User: The target is the bacterial ribonuclease VapC: MARALLDINVVIALLDQGHVLHRTAFRWLEREQAHGWATCPITENGVVRIMAQPAYPNHQPAARVAERLSEACRHPSHAFWPEPISLLQDGLIRWERLLGPRQITDAYLLALAATHGGRFVTFDQRVGVDVVPAAGAANLCIIEAD
The starting design is a 77-residue minibinder: GKVIIRARFLKEYVNPDDPDFSARKFFVDVETDKGSISFYGTVLNIYGQNFLHLKVETIDRLDELEVKPEKVLNKLL

A model of the two together, with the target as the first chain:
Amino acid sequence: MARALLDINVVIALLDQGHVLHRTAFRWLEREQAHGWATCPITENGVVRIMAQPAYPNHQPAARVAERLSEACRHPSHAFWPEPISLLQDGLIRWERLLGPRQITDAYLLALAATHGGRFVTFDQRVGVDVVPAAGAANLCIIEAD
Amino acid sequence: GKVIIRARFLKEYVNPDDPDFSARKFFVDVETDKGSISFYGTVLNIYGQNFLHLKVETIDRLDELEVKPEKVLNKLL
Repeated sequence: MARALLDINVVIALLDQGHVLHRTAFRWLEREQAHGWATCPITENGVVRIMAQPAYPNHQPAARVAERLSEACRHPSHAFWPEPISLLQDGLIRWERLLGPRQITDAYLLALAATHGGRFVTFDQRVGVDVVPAAGAANLCIIEAD
Repeated sequence: GKVIIRARFLKEYVNPDDPDFSARKFFVDVETDKGSISFYGTVLNIYGQNFLHLKVETIDRLDELEVKPEKVLNKLL
């Protein structure tokens, strides 16, 4: 099994005990931790920005959210993935297969995972693997709620 | 058994300059003949997906309660 680039929503669920999918995400990571997990600049940015929103339940300042994420990222199973790809690169995305702009981030993260030889891991599949020519089924993992 | 659900909308947070996040907040009371639970529920929309956040406020006779708070809040979506 390949290293798991965690979607923004998965990381948020892991950091927030009040999130309904907290335990689901935590159990998934326990089973997969031997293969490692990853963040990248976009996912780290998204987690901090979203959890620092004033309306986020039990709101915390951005610096505190960043500290909590940083603490999680010190675990030996974590890797930081740089982003050596661009949406503007010919052939990265089959743009004609996107249903709307809300799919762009997921398509990009799937491409990034394929580039690193890993998996993009999320709660809900919003983009087809065929949108990313370099990706296959092995590059996408859906965490099932149960 | 009979189940009485009372949901009170509290607030909605929408920021047009940040379309990746919004929240709708509720206070929900669930009463049954076997127990009751009250909770704050938040429906979070994050990057276009809805997720639930729960903070339980009061539980009476939990051992007999068959209703899960997250299922109640999902029905209010």
Where do they meet?

Expert: The binder's strands and loops cover a patch that includes the target's Asn9, Gly18 to Leu21, and Arg49 to Pro57, mixing hydrophobic contacts with hydrogen bonds and salt bridges. All structures and outcomes here come from computation, not measurement. Each variant is compared with the template, the best design so far.

User: What do F21M and F51L do?

Expert: They are predicted to diminish binding sharply. The binder's Phe21 rests against the target's Ile50, Gln53, Ala55 and Tyr56, and its Phe51 against Asn9, His19, Leu21 and Phe123. Losing both rings may leave these surfaces poorly filled, but the variant cannot be placed reliably, so its contacts are unknown.

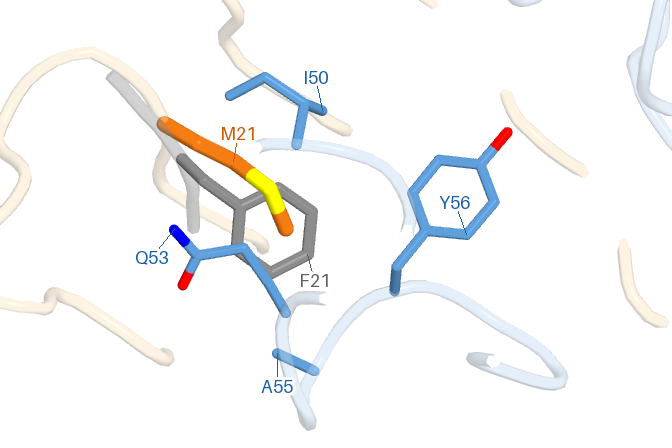
F21M near the target's Ile50, Gln53, Ala55 and Tyr56, with the old side chain gray, the new one orange and target residues blue. Dashes in these pictures mark polar contacts in a single prediction; the text follows the consensus of the predictions, so the two can differ.

User: What about F51Y, L54A and E70S?

Expert: This variant is predicted to diminish binding, and its placement is uncertain. Binder position 51 gains a hydroxyl, while the binder's Leu54 and Glu70, both touching the target's Val20, become shorter. Thinner cover over that valine may contribute.

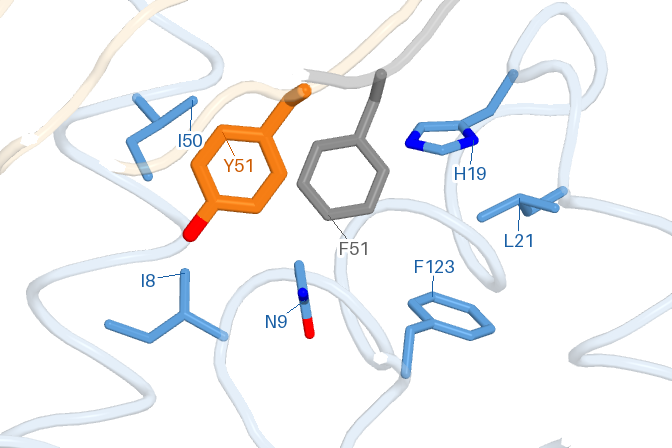
F51Y among the target's Asn9, His19, Leu21 and Phe123.

User: And D20E, I46L and L52M?

Expert: Together they are predicted to diminish binding greatly. In the template, the binder's Asp20 pairs with the target's Arg49, Ile46 fits against Asn9, Ile12 and Ile50, and Leu52 meets Val20. The changes preserve charge or hydrophobicity, so shape may matter, though no dependable model of the complex emerges.

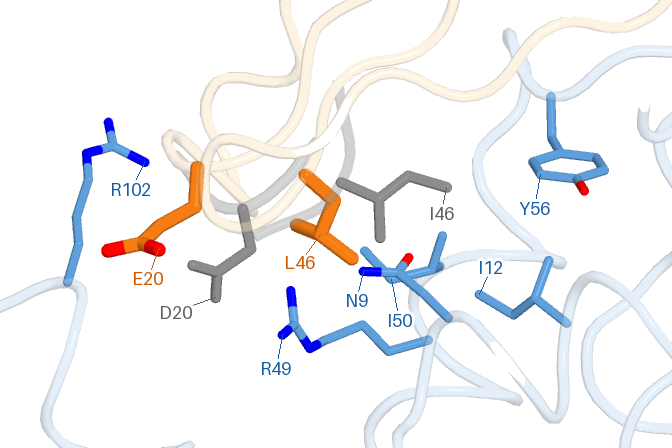
I46L and D20E, overlaid on the template's pose, near the target's Asn9, Ile12, Arg49 and Ile50.

User: How do F21Y, L44K and L52K fare?

Expert: They are predicted to diminish binding steeply, leaving the docking unresolved. The binder's Leu44 lies against the target's Tyr56 and Pro57, and its Leu52 against Val20. Lysines would bring charge to these largely nonpolar contacts, a plausible cost alongside the added hydroxyl.

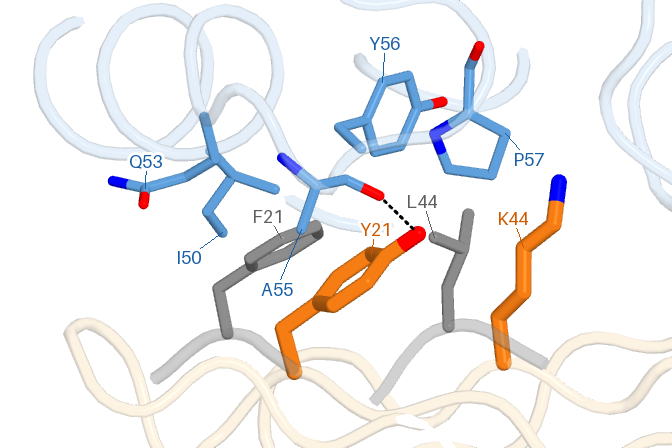
F21Y and L44K beside the target's Ile50, Ala55, Tyr56 and Pro57.

User: What happens with Y13I, L44A and F51M?

Expert: The set is predicted to diminish binding heavily. The binder gives up Tyr13's ring beside the target's Ala55, most of Leu44's side chain beside Tyr56, and Phe51's ring. Lost hydrophobic surface is a reasonable guess, with no trustworthy structure to check.

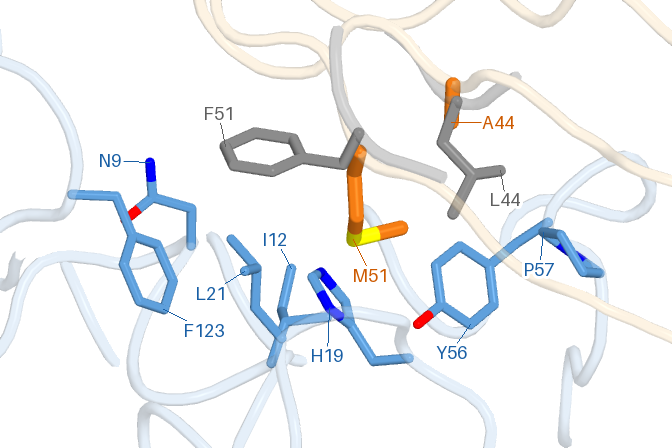
F51M and L44A near the target's His19, Tyr56, Pro57 and Phe123.

User: And D20I, L54M and E70R?

Expert: These are predicted to diminish binding severely. Isoleucine cannot keep the salt bridge from the binder's Asp20 to the target's Arg49, and the other changes alter side chains touching its Val20. The arrangement is uncertain, and the effects cannot be separated.

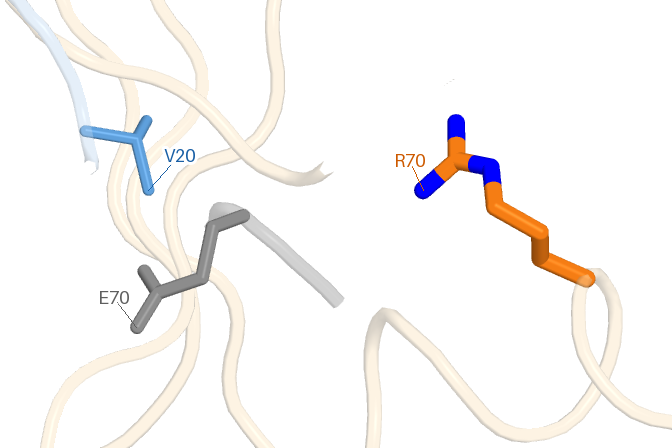
E70R, overlaid on the template's pose, near the target's Val20.

User: What of Y13F, L44K and F51L?

Expert: This trio is predicted to diminish binding substantially, without a reliable placement. Binder position 13 keeps a ring for the target's Ala55, so suspicion falls more on the charge introduced near Tyr56 and the ring removed near Phe123.

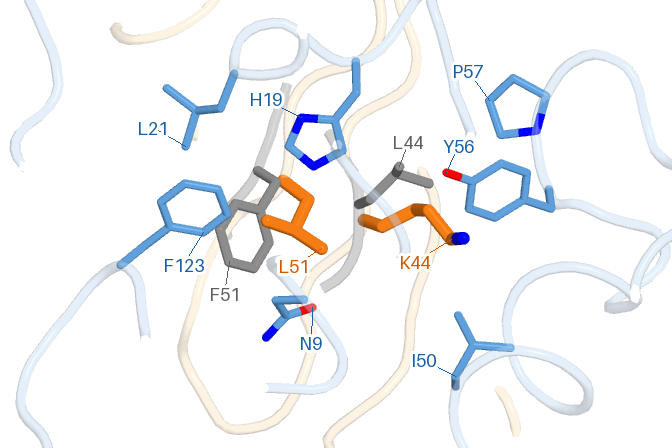
F51L and L44K, overlaid on the template's pose, near the target's His19, Tyr56, Pro57 and Phe123.

User: What follows from D18N, P19E and I46K?

Expert: They are predicted to diminish binding drastically. The binder's Asp18 loses the charge that pairs with the target's Arg49, and lysine replaces a hydrophobic contact with Ile12 and Ile50. The binder's Pro19 only grazes the target's Arg102, but may shape its own loop. Where the variant sits is unclear.

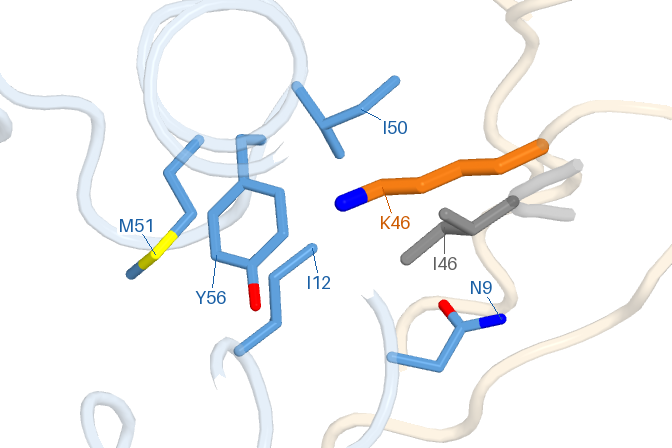
I46K, overlaid on the template's pose, near the target's Asn9, Ile12 and Ile50.

User: And A23E, F51N and L54M?

Expert: The combination is predicted to diminish binding strongly and yields no convincing complex. A small polar asparagine probably cannot cover the target's Leu21 and Phe123 as the binder's Phe51 does. A23E also adds charge at a marginal contact with the target's Ala55.

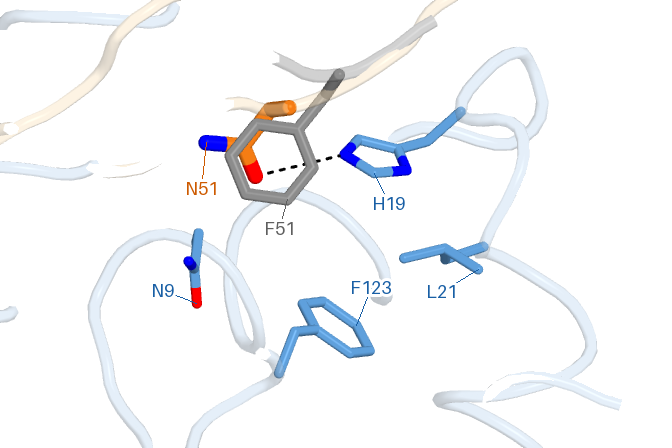
F51N among the target's Asn9, His19, Leu21 and Phe123.

User: What about Y47Q and L54M?

Expert: This pair is predicted to boost binding and becomes the template. The binder's Gln47 keeps a backbone hydrogen bond to the target's Arg126 but loses the tyrosine's contacts with Ile8, Ile50 and Arg49. Its Met54 retains the leucine's contacts with the target's Gly18 and Val20. The binder's Asn15 gains a hydrogen bond to the target's Gln53, while Ile46 loses its backbone bond to Asn9. These contacts do not readily explain the gain.

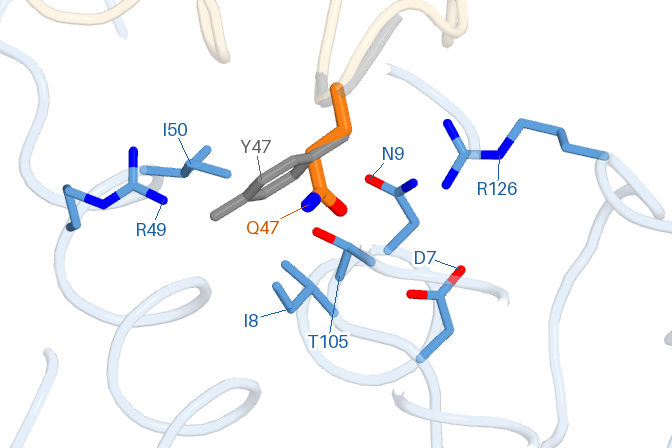
Y47Q near the target's Ile8, Arg49, Ile50 and Arg126.

User: How do G41A, Q47Y and D63E compare?

Expert: They are predicted to boost binding greatly, and all carry forward. The binder's restored Tyr47 again touches the target's Ile8 and Ile50 and hydrogen-bonds to Arg49. Its Glu63, longer than aspartate, reaches the target's Arg23 for a new salt bridge, while Ala41 makes no lasting contact. The binder's Ile46 regains its bond to the target's Asn9, and Val56 and Ile59 now meet Gln17 and Gly18, respectively. The wider interface may explain the gain, though no single change can claim it.

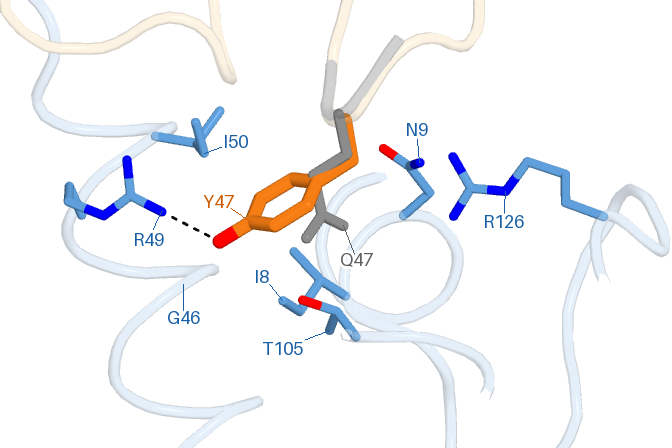
Q47Y near the target's Ile8, Arg49, Ile50 and Arg126.

User: And K2N, M54L and E70R?

Expert: This variant is predicted to boost binding and takes over as template. In the preceding model, the binder's Met54 holds only a backbone bond to the target's Gly18. Leucine keeps it and adds contact with Val20, a possible source of the gain. Binder position 2 has no steady contact, and position 70 just brushes the target's Ala145 before and after.

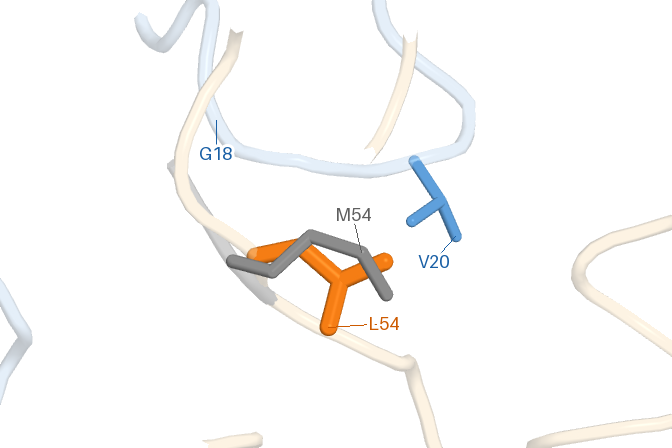
M54L beside the target's Gly18 and Val20.

User: What do H53L and P69L do?

Expert: They are predicted to diminish binding. The binder's His53 hydrogen-bonds to the target's Asp16 and touches Gly18 and Pro57. Leucine instead lies against His19, Tyr56 and Pro57, and its side chain cannot supply that bond, which may be the cost. Binder position 69 still touches the target's Val20, but Tyr47 loses Ile50.

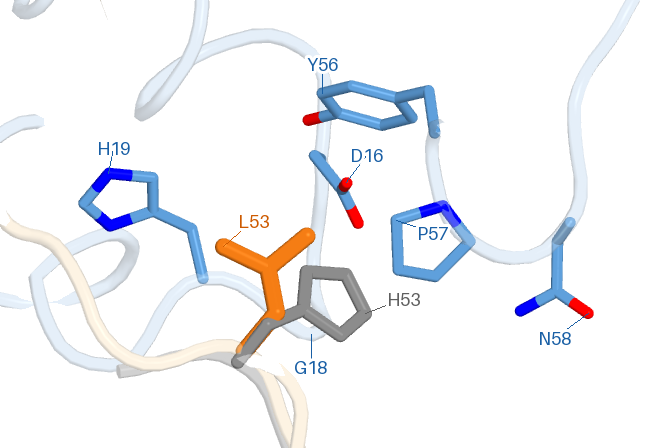
H53L near the target's Asp16, Gly18, His19, Tyr56 and Pro57.

User: What about F51L, L52V and I59Y?

Expert: These are predicted to diminish binding sharply. The binder's Leu51 keeps only the target's His19, while Val52 preserves its contacts with Val20. Tyr59 adds hydrogen bonds to the target's backbone from Gly18 to Val20, but the binder's Leu54 loses Val20 and Asp60 loses its salt bridge to Arg23. The new bonds apparently cannot offset the losses.

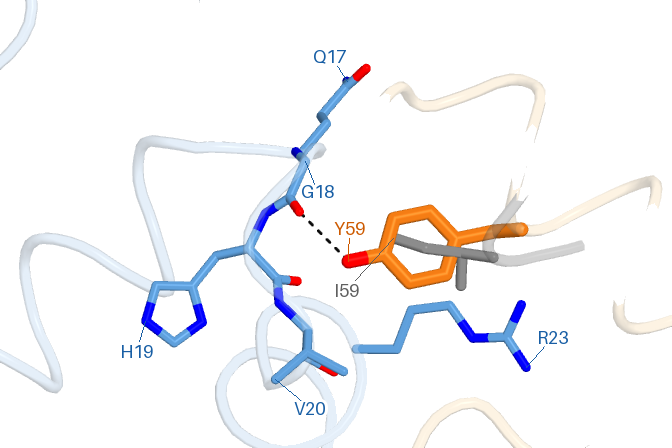
I59Y beside the target's Gly18, His19, Val20 and Arg23.

User: And F21H, Q49R and L52M?

Expert: The set is predicted to diminish binding considerably. The binder's Arg49 gains salt bridges to the target's Asp7, Asp106 and Asp124, but sits near the like-charged Arg126. Its His21 retains only the target's Gln53, and Met52 keeps Val20. Elsewhere, the binder's Asp18, Asp20 and Ile46 lose links to the target's Gln53, Arg49 and Ile12, respectively. Those losses and the repulsion may outweigh the new pairings.

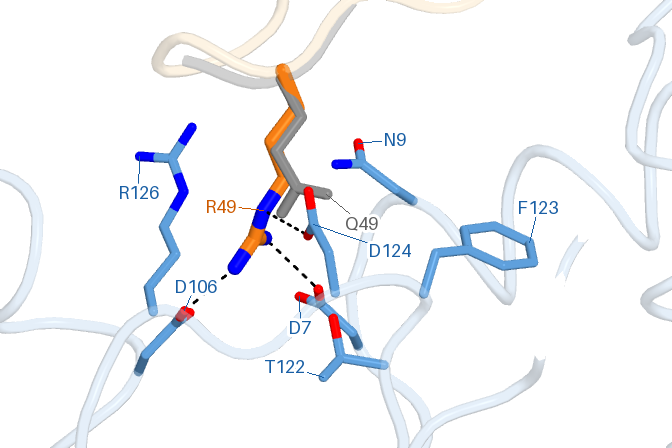
Q49R among the target's Asp7, Asp106, Asp124 and Arg126.

User: How do F51I, L52I and P69I fare?

Expert: They are predicted to diminish binding steeply. The binder's Ile51 touches the target's Asn9 and His19 but misses Leu21 and Phe123, suggesting that hydrophobicity without reach is insufficient. The target's Val20 keeps the binder's residue 52, loses residue 69 and gains Glu66.

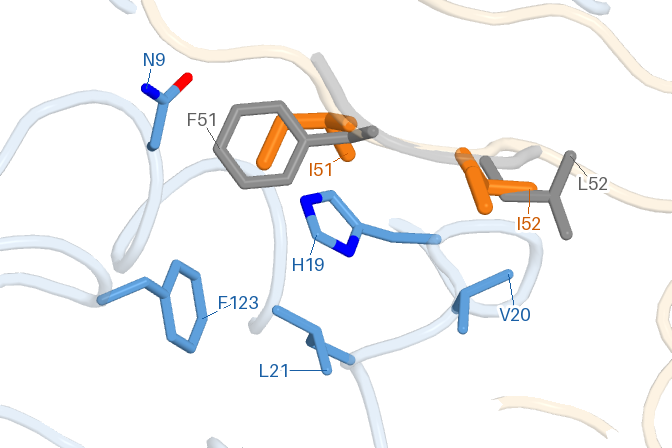
F51I and L52I near the target's His19, Val20, Leu21 and Phe123.

User: What of F21L, F51Q and K68R?

Expert: This trio is predicted to diminish binding heavily. The binder's Leu21 keeps the phenylalanine's partners, position 68 still skims the target's Asp146, and Asp18 adds contact with Gln53. The binder's Gln51, however, retains only the target's His19, making it the likeliest cause.

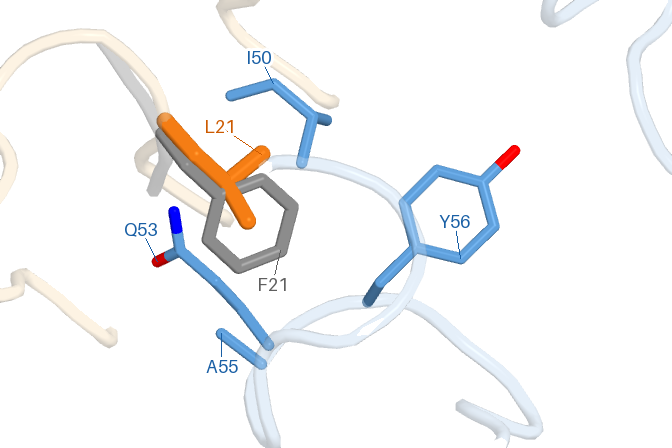
F21L against the target's Ile50, Gln53, Ala55 and Tyr56.

User: And F21Y, L44K and I59V?

Expert: Together they are predicted to diminish binding greatly, with no secure placement. Hydroxyl and charge again arrive near the target's Tyr56, while valine shortens the binder side chain touching Gly18 and Val20. The first two changes have only appeared with each other or with further changes, so their individual costs are unknown.

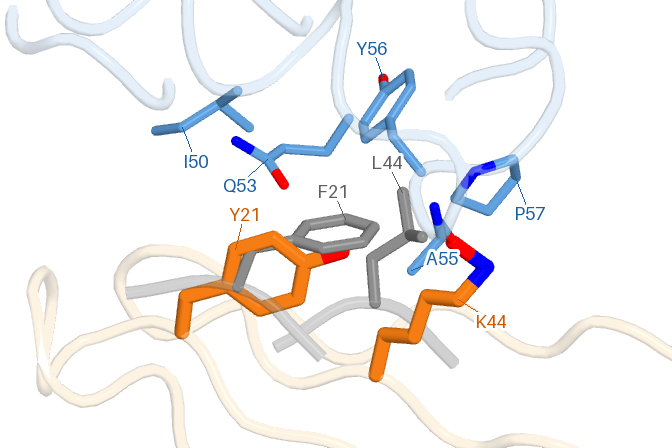
F21Y and L44K beside the target's Ile50, Ala55, Tyr56 and Pro57.

User: What happens with F21L, N45D and D60F?

Expert: They are predicted to diminish binding severely. The binder loses Phe21's ring and Asp60's salt bridge to the target's Arg23, while gaining an acid where Asn45 scarcely reaches Arg102. Without a credible model, any of these could contribute.

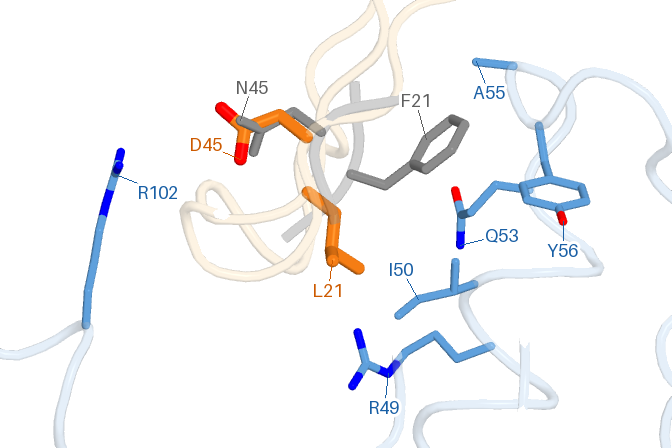
F21L and N45D near the target's Arg49, Ile50, Tyr56 and Arg102.

User: Which design comes out best?

Expert: The one that differs from the start by K2N, G41A, D63E and E70R. Its interface is modelled with confidence, and these changes together are predicted to boost binding greatly.
Its sequence is: GNVIIRARFLKEYVNPDDPDFSARKFFVDVETDKGSISFYATVLNIYGQNFLHLKVETIDRLEELEVKPRKVLNKLL

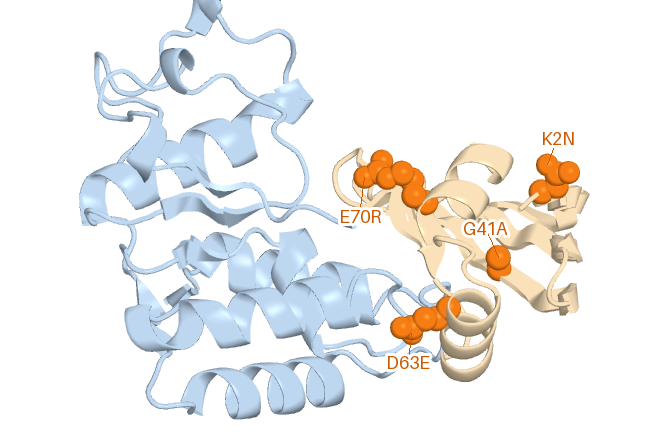
The final complex, with the target pale blue, the binder pale orange and side chains that differ from the start as orange spheres.

User: So what does this target want from a binder?

Expert: The predictions favor phenylalanine at binder position 51, reaching the target's Leu21 and Phe123, and at 21, covering Ile50, Ala55 and Tyr56. Around them, they favor the binder's hydrophobic Leu44 against the target's Tyr56 and Pro57, Ile46 against Ile12 and Ile50, and Tyr47 against Ile8 and Ile50, although glutamine is tolerated at 47 in one variant. The binder's Leu52 and Leu54 bond backbone to backbone with the target's Val20 and Gly18, and help Ile59 and Pro69 cover Val20.

The favored polar contacts join the binder's Asp18 and Asp20 to the target's Arg49, its Asp60 and Glu63 to Arg23, and its His53 to Asp16.

The predictions argue against replacing either phenylalanine, putting lysine on the hydrophobic contacts, removing those acids, or trading close packing for extra polar bonds. Because every variant combines changes, these preferences remain inferences.